Engineer: The target is a DUF309 domain-containing protein.

Target sequence: MMALEAALERAFNEIEPALVARLDAVLAEGLPDQPYWPGMTPRPGAGPVFEISRRAASDVTPANWRESEAWAAGFVLMRRGYFWEAHEVLEPVWQGLPPNGPDRPFVQAAIQYANGRLKAAMGRDKAAARLFAIASAHLEDARSRGFRPGGDGP

Starting minibinder: MSLDREDILWKLEIYAFPFDDDDDEFDEIYNDNMEVKRLMKGKGDASEEEIDAAFDRFIDRVIAYIRRKIEEYERAAASSSSSSSS

Here is the predicted structure of the unmutated complex.
């Protein structure tokens, strides 16, 4: 868990600060007052989360994912406690990556960390623990495939 | 065959494990998932039949769980709608 959070914090710190600041402003204005807790709060139907997710589905590639608005938005959302919404923007980043490379398991670790944080916030501690263990295993898998902060150069 | 299994495992994890509502049954689903992954890593020279059997156990159990959770969510939503009839 600590290694997982440290790796995600490092990844966040590598994102361009101007991009983070822009997305933070957009999300602060457009997010509902409460994060979505499935089965417990009203399901959101519109807003910047869905727009970012839709754009990412067509725009994210293996070459640009680290600089994508969806990747940055995932971290902004997690820092604001919007964990379901973080999953929604991170999913298309994950789908845009090849399944046999190092980057896809790293993004999957981020997604399952967000899902674990959601379950913990909802008081579902067993589900949270399972998801954190899964996320940590994906981080280790990414590292075993050569994942490096900032990516590999030629 | 193993490429299809890996893709399915990855997708099911992303889309299915968020349905976990702290049910004790999910301990078994989690263990089944971990067992398939362990066998597929190849440390123990598992046969294709052994991997297929573990994979099928995981798939059957997680799909059944998701179907039950979806039905529960639909019943809960219907009860909320009924209770606001004015």
């Amino acid at each position: 868990m600590m290694a997982l959070e440290a790796a995600l914090e490092r990844a966040f710190n590598e994102i361009e600060p101007a991009l983070v600041a822009r997305l933070d402003a957009v999300l602060a204005e457009g997010l509902p007052d409460q994060p979505y807790w499935p089965g417990m709060t009203p399901r959101p139907g519109a807003g910047p989360v869905f727009e970012i997710s839709r754009r990412a589905a067509s725009d994210v590639t293996p070459a640009n994912w680290r600089e994508s608005e969806a990747w940055a938005a995932g971290f902004v959302l997690m820092r604001r406690g919007y964990f379901w919404e973080a999953h929604e923007v991170l999913e298309p980043v994950w789908q845009g990556l090849p399944p046999n490379g190092p980057d896809r398991p790293f993004v999957q670790a981020a997604i399952q960390y967000a899902n674990g944080r959601l379950k913990a916030a909802m008081g579902r501690d067993k589900a949270a623990a399972r998801l954190f263990a899964i996320a940590s295993a994906h981080l280790e898998d990414a590292r075993s495939r050569g994942f490096r902060p900032g990516g590999d150069g030629p | 065959m193993s490429l299809d299994r890996e893709d399915i495992l990855w997708k099911l994890e992303i889309y299915a494990f968020p349905f976990d509502d702290d049910d004790d049954e999910f301990d078994e689903i989690y263990n089944d998932n971990m067992e398939v992954k362990r066998l597929m890593k190849g440390k123990g020279d598992a046969s294709e039949e052994e991997i297929d059997a573990a994979f099928d156990r995981f798939i059957d159990r997680v799909i059944a769980y998701i179907r039950r959770k979806i039905e529960e969510y639909e019943r809960a939503a219907a009860s909320s709608s009924s209770s606001s009839s004015s």

All structures and outcomes here come from computational prediction, not from measurement.

The first mutation is K11W, in the binder's helix 1, where the lysine rests against target W94. Is this design predicted to bind worse than the reference, meaning the best design so far?

Analyst: Yes, it is predicted to be worse. The tryptophan only grazes target Q95, while binder W10 loses its packing against target H138, and binder E13 against target I134 and H138. The bulky ring may unsettle its neighbors, and the starting design remains the reference.

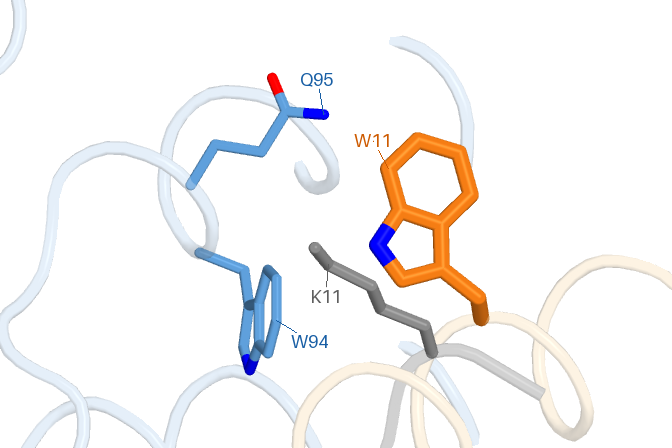
K11W is shown with target W94 and Q95, with the old side chain in gray, the new one in orange and target residues in blue. Dashes in these pictures mark polar contacts in a single prediction; the description keeps to bonds found in a majority of the models.

Engineer: Take K11M with E13T. Binder K11 touches target W94, while binder E13 hydrogen-bonds to target Q108, Q112 and H138. Would the pair make the binder better?

Analyst: Probably not; it looks far worse. The binder cannot be placed reliably on the target. Threonine may be too short to reach the glutamate's partners, though its effect cannot be separated from the methionine's.

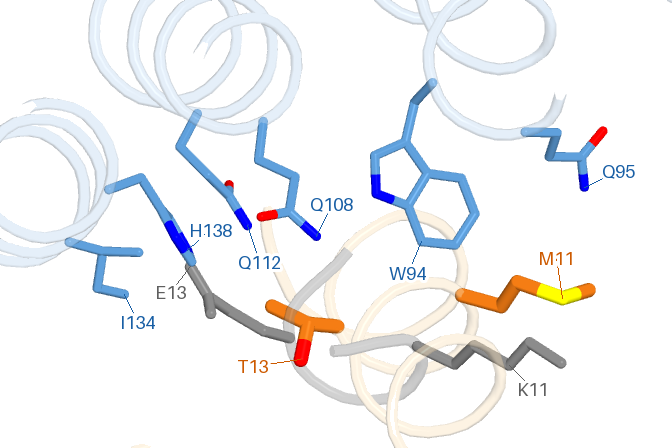
K11M and E13T are shown with target W94, Q95, Q108, Q112, I134 and H138.

Engineer: Binder F17, ending helix 1, lies against target L131 and I134. D20, in the following loop, forms a salt bridge with target R130. Does F17A with D20I improve predicted binding?

Analyst: No, predicted binding is much weaker, and the binder shifts. Alanine touches target N115 and L131 but not I134, and isoleucine keeps only a backbone hydrogen bond to target K119. Losing the ring, the charge or both could be responsible.

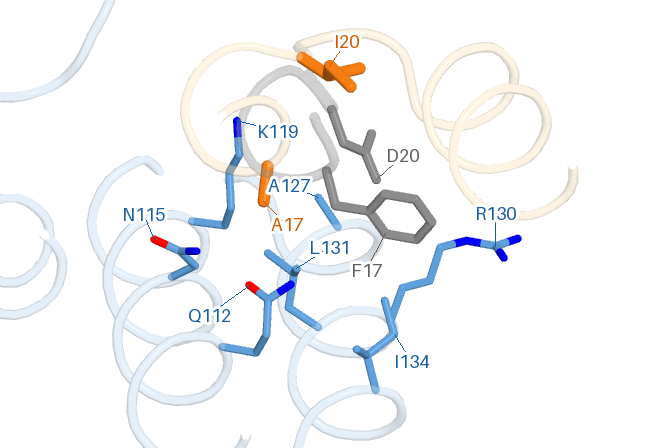
F17A and D20I appear with target residues including N115, K119, R130, L131 and I134.

Engineer: In the binder's helix 2, D27 forms a salt bridge with target R130. Suppose I claim D27N is a better binder than the reference. Do you agree?

Analyst: I disagree; it is predicted to bind far worse, with no dependable bound arrangement. Asparagine is about the same size as aspartate but neutral, which suggests that the charge facing that arginine matters.

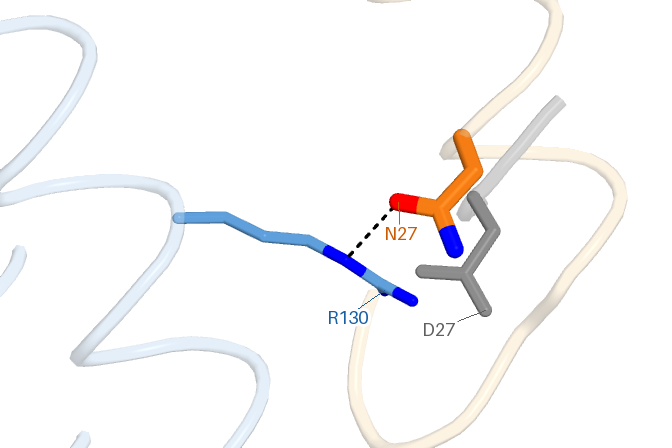
D27N is shown with target R130.

Engineer: In the binder's loop, D20 pairs with target R130, and D22 hydrogen-bonds to the target backbone at D125, K126 and A127. Is D20N with D22E worse than the reference?

Analyst: Yes, the prediction is worse. Asparagine trades the salt bridge for a hydrogen bond, and glutamate keeps the bonds to target K126 and A127 but misses D125. Binder D21 also loses its salt bridge to target K119. The loop seems sensitive to charge, length or both.

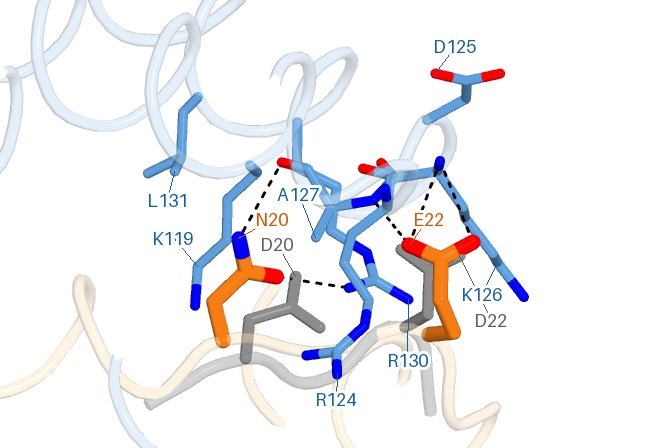
D20N and D22E appear with target K119, R124, D125, K126, A127, R130 and L131.

Engineer: Binder W10, in helix 1, sits against target W94, P105, Q108 and H138. Binder Y73, in helix 3, has no lasting contact with the target. Is W10D with Y73E worse at binding than the reference?

Analyst: No, it is predicted to bind better, and it becomes the reference. Aspartate still touches target W94 and Q108 and adds a hydrogen bond to Q108, while the backbone of binder I14 gains one to target H87. A few other contacts drop away. A small polar residue may suit this spot, but neither mutation appears alone, so neither can take the credit.

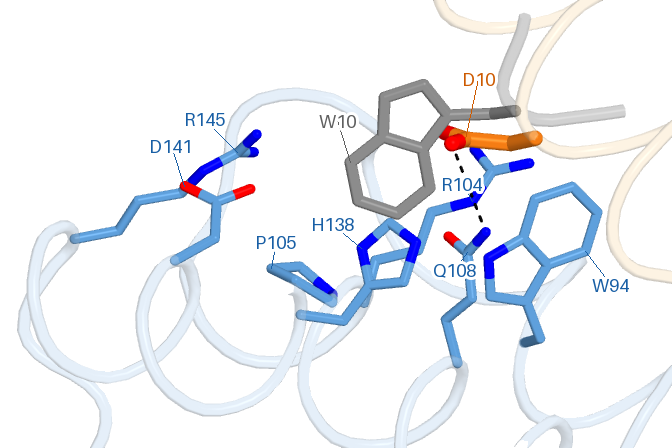
W10D is shown with target residues including W94, R104, P105, Q108 and H138.

Engineer: Binder D10 and E13 now both hydrogen-bond to target Q108, and E13 also to target H138. Would D10E with E13R make the binder better?

Analyst: Probably not; it looks much worse, and the prediction settles on no clear complex. Lengthening one side chain and reversing the other's charge plausibly disrupts the bonds around target Q108.

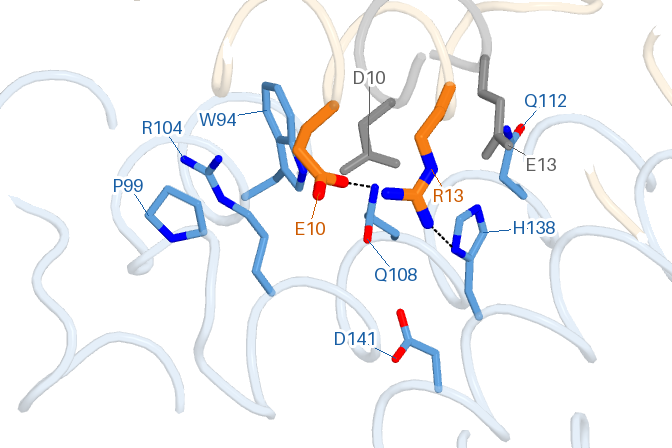
D10E and E13R appear with target residues including W94, R104, Q108, Q112 and H138.

Engineer: Then consider E13L alone, replacing the glutamate that bonds to target Q108 and H138. Does it help?

Analyst: No, predicted binding falls sharply. Leucine finds no stable partner, and binder D10 and I14 lose their hydrogen bonds to target Q108 and H87, respectively. A hydrocarbon side chain cannot replace the glutamate's polar bonds, which apparently help seat this stretch of helix.

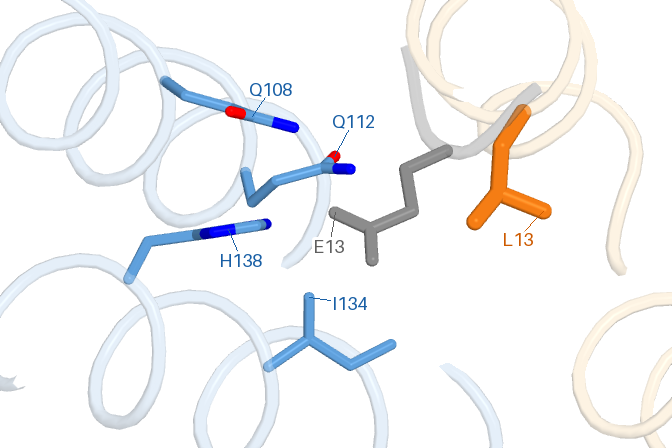
E13L is shown with target Q108, Q112, I134 and H138.

Engineer: In the binder's helix 2, F26 leans on target R130, and D27 now pairs with both target K126 and R130. My claim is that F26H with D27E beats the reference. Agree or disagree?

Analyst: Disagree; it is expected to bind worse. Both new residues only brush target R130. Glutamate keeps the negative charge, so the cost may lie in its extra length, in the more polar ring next door, or in both.

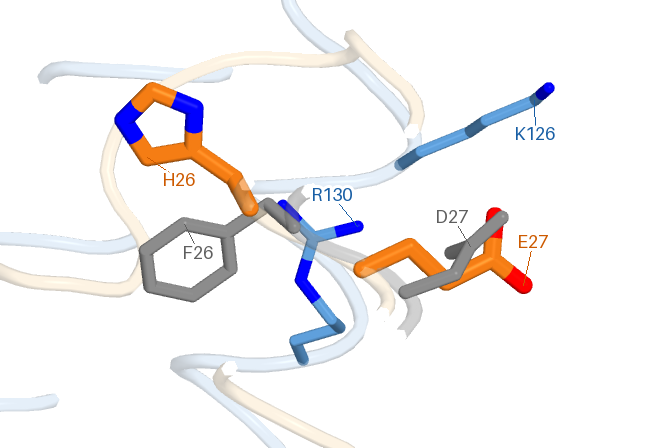
F26H and D27E are shown with target K126 and R130.

Engineer: Binder D20 and D21 make salt bridges to target R130 and R124, respectively. Is D20V with D21A worse at binding than the reference?

Analyst: Yes, far worse in the prediction. Valine has no consistent contact, alanine lies against target A127 and L131, and binder D22 loses its bonds to the target backbone at K126 and A127. Removing two acids probably loosens the loop from this positively charged patch.

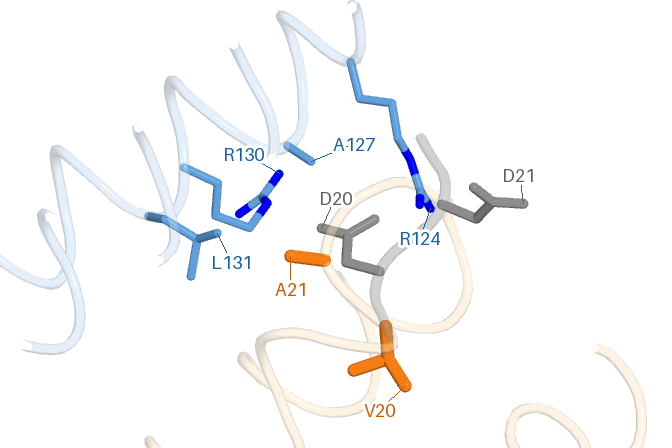
D20V and D21A appear with target R124, A127, R130 and L131.

Engineer: Besides pairing with target R130, binder D20 touches target A127 and bonds through its backbone to target K119. Binder D24, in helix 2, pairs with target K126. Is D20E with D24N a weaker binder than the reference?

Analyst: Yes, it is modelled as weaker. Glutamate only skims target K119, R124 and A127, and asparagine hardly reaches target K126. Both salt bridges are gone, perhaps because one side chain is too long and the other is uncharged.

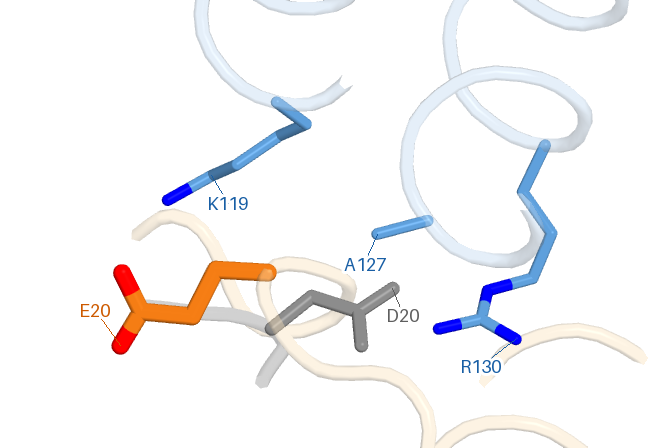
D20E is shown with target K119, A127 and R130.

Engineer: Back in helix 1, binder K11 still touches target W94, and binder E13 bonds to target Q108 and H138. Would K11Q with E13P be an improvement?

Analyst: Probably not; it looks far worse, with no trustworthy placement of the binder. Proline removes the glutamate's side-chain bonds and tends to break helices. That is a likely cause, although K11Q may contribute.

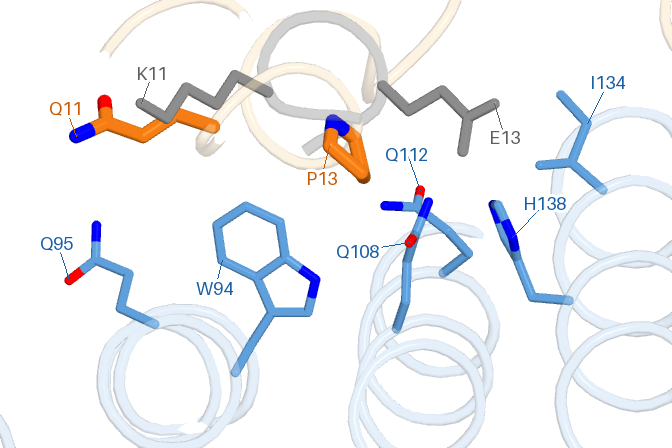
K11Q and E13P appear with target W94, Q95, Q108, Q112, I134 and H138.

Engineer: D21F replaces the loop aspartate that pairs with target R124. Does it make the binder bind better?

Analyst: Yes, predicted binding goes up, and this design becomes the reference. The phenylalanine itself only grazes target R124, but the binder shifts. Binder E13 regains a side-chain hydrogen bond to target Q112, and the backbone of binder F17 gains one to target K119. Binder D20 now pairs with target R124, while binder Y15 lets go of target E91 and Q95. The ring's own contacts do not explain the gain, which may come from this rearrangement.

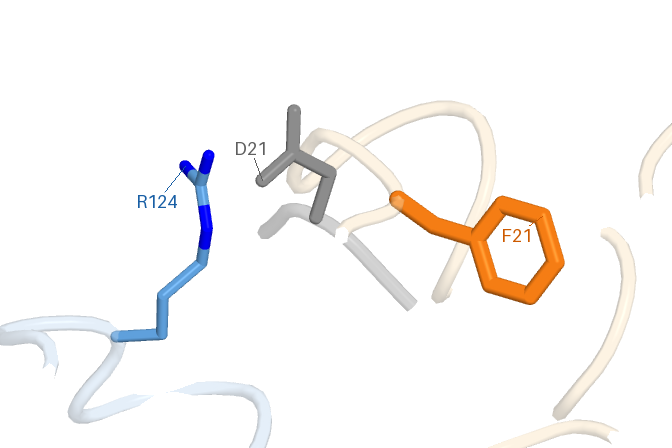
D21F is shown with target R124.

Engineer: Binder F17 has that backbone bond to target K119 and still covers target L131 and I134. I claim F17K binds better than the reference. Do you agree?

Analyst: I disagree; computed binding is far worse, and no reliable complex emerges. A flexible, charged lysine is probably a poor substitute for a ring lying on two hydrophobic side chains.

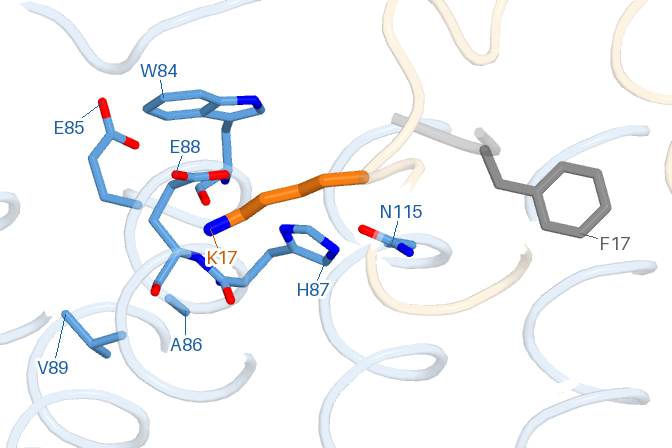
F17K is laid onto the earlier design's pose, with target residues including W84, H87, E88 and N115.

Engineer: Binder Y15, in helix 1, no longer has a steady partner on the target. Is Y15D worse than the reference?

Analyst: Yes, it is predicted to be much worse. The aspartate puts a negative charge near target E91, so repulsion is the likely reason. A position can lack firm contacts and still feel the target's charge.

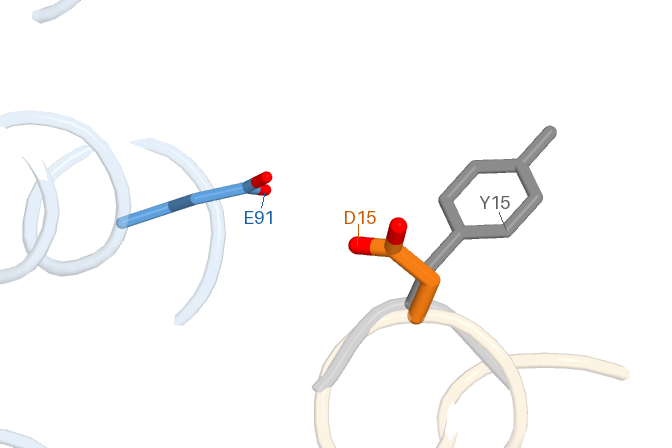
Y15D is shown with target E91.

Engineer: Binder L3, early in helix 1, has no regular contact with the target. Binder D20 rests on target P38 and M122 while pairing with target R124. Is L3E with D20A worse at binding?

Analyst: Yes, by a wide margin in the prediction. The new glutamate finds no partner, and alanine only brushes target K119 and R124. Binder I14 loses its packing on target H87, and binder F17 its bond to target K119. The missing salt bridge is a plausible cause, but an effect of L3E cannot be excluded.

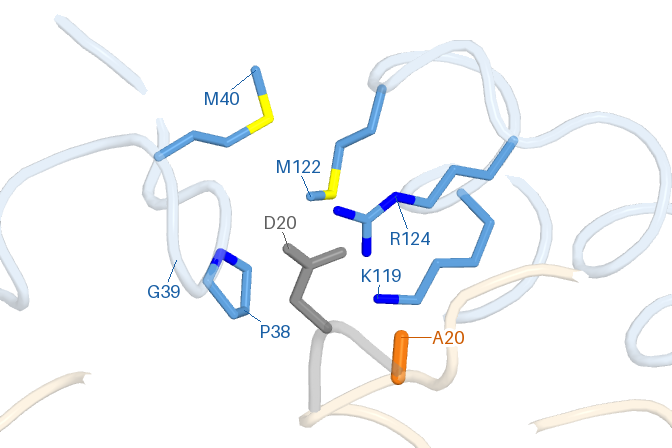
D20A appears with target P38, G39, M40, K119, M122 and R124.

Engineer: L3V changes that same unengaged position, and D27L replaces the aspartate bridging target K126 and R130. Would the two make the binder better?

Analyst: Probably not; the design looks far worse. Valine stays unengaged, and leucine lies against target R130 without either salt bridge. The binder shifts, and its D10 loses the bond to target Q108. Together with D27N, this suggests that touching the arginine cannot replace matching its charge.

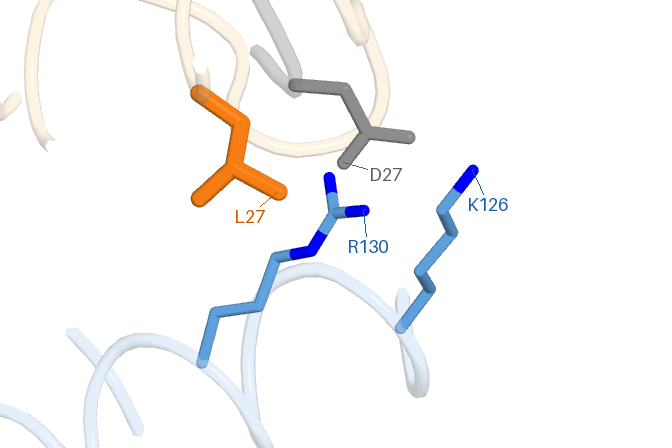
D27L is shown with target K126 and R130.

Engineer: Binder Y30, in helix 2, sits against target R130 and I134. Does Y30F, which removes only the hydroxyl, improve binding?

Analyst: No, predicted binding is far worse. Phenylalanine touches the same two residues, and binder E13 loses a backbone hydrogen bond to target Q112. The contacts do not explain so large a drop.

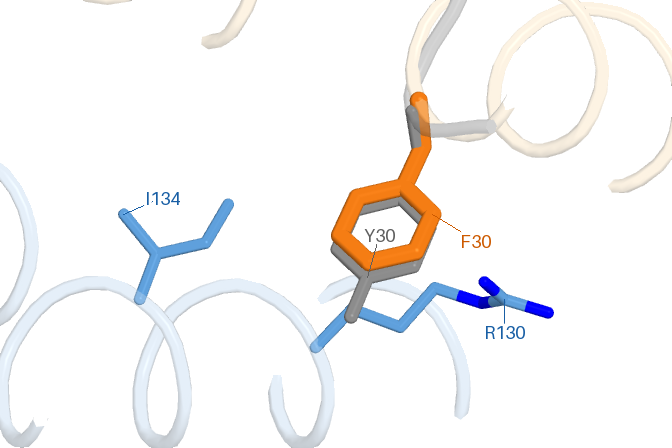
Y30F is shown with target R130 and I134.

Engineer: Which design is best overall?

Analyst: The one carrying W10D, D21F and Y73E. It is predicted to bind far better than the starting design, and its interface is modelled with confidence.

Final sequence: MSLDREDILDKLEIYAFPFDFDDDEFDEIYNDNMEVKRLMKGKGDASEEEIDAAFDRFIDRVIAYIRRKIEEEERAAASSSSSSSS

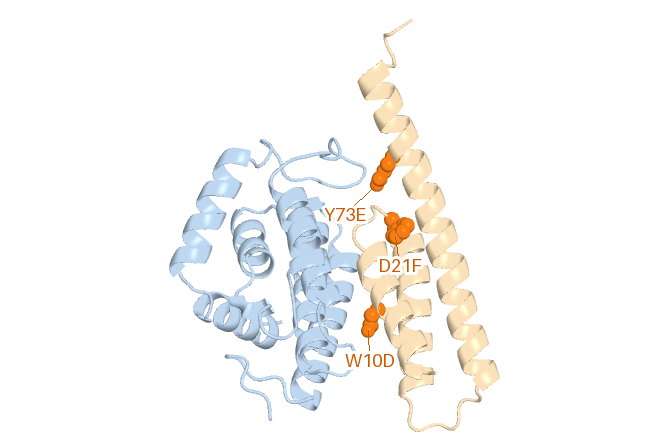
The whole final complex is shown with the target in pale blue, the binder in pale orange and the side chains that differ from the start as orange spheres.

Engineer: What does this target want from a binder?

Analyst: Along the binder's helix 1, the predictions favor a glutamate at 13 for hydrogen bonds to target Q108, Q112 and H138, and a hydrophobic ring at 17 over target L131 and I134. Binder I14, never mutated here, nestles among target H87, W94 and I111. Aspartate at 10 adds a bond to target Q108, though its benefit is seen only together with Y73E.

In the binder's loop and helix 2, they favor short acidic side chains facing the target's basic patch, especially D20 toward target R124 and D27 toward target K126 and R130. Binder F26 and Y30 supply aromatic packing around target R130. Not every salt bridge is needed, since phenylalanine is preferred to aspartate at 21.

The predictions argue against replacing binder E13, putting lysine at 17, placing an acid at 15 near target E91, or removing the hydroxyl at 30. They also disfavor neutralizing or lengthening the aspartates at 20 and 27, though most of that evidence comes from paired mutations.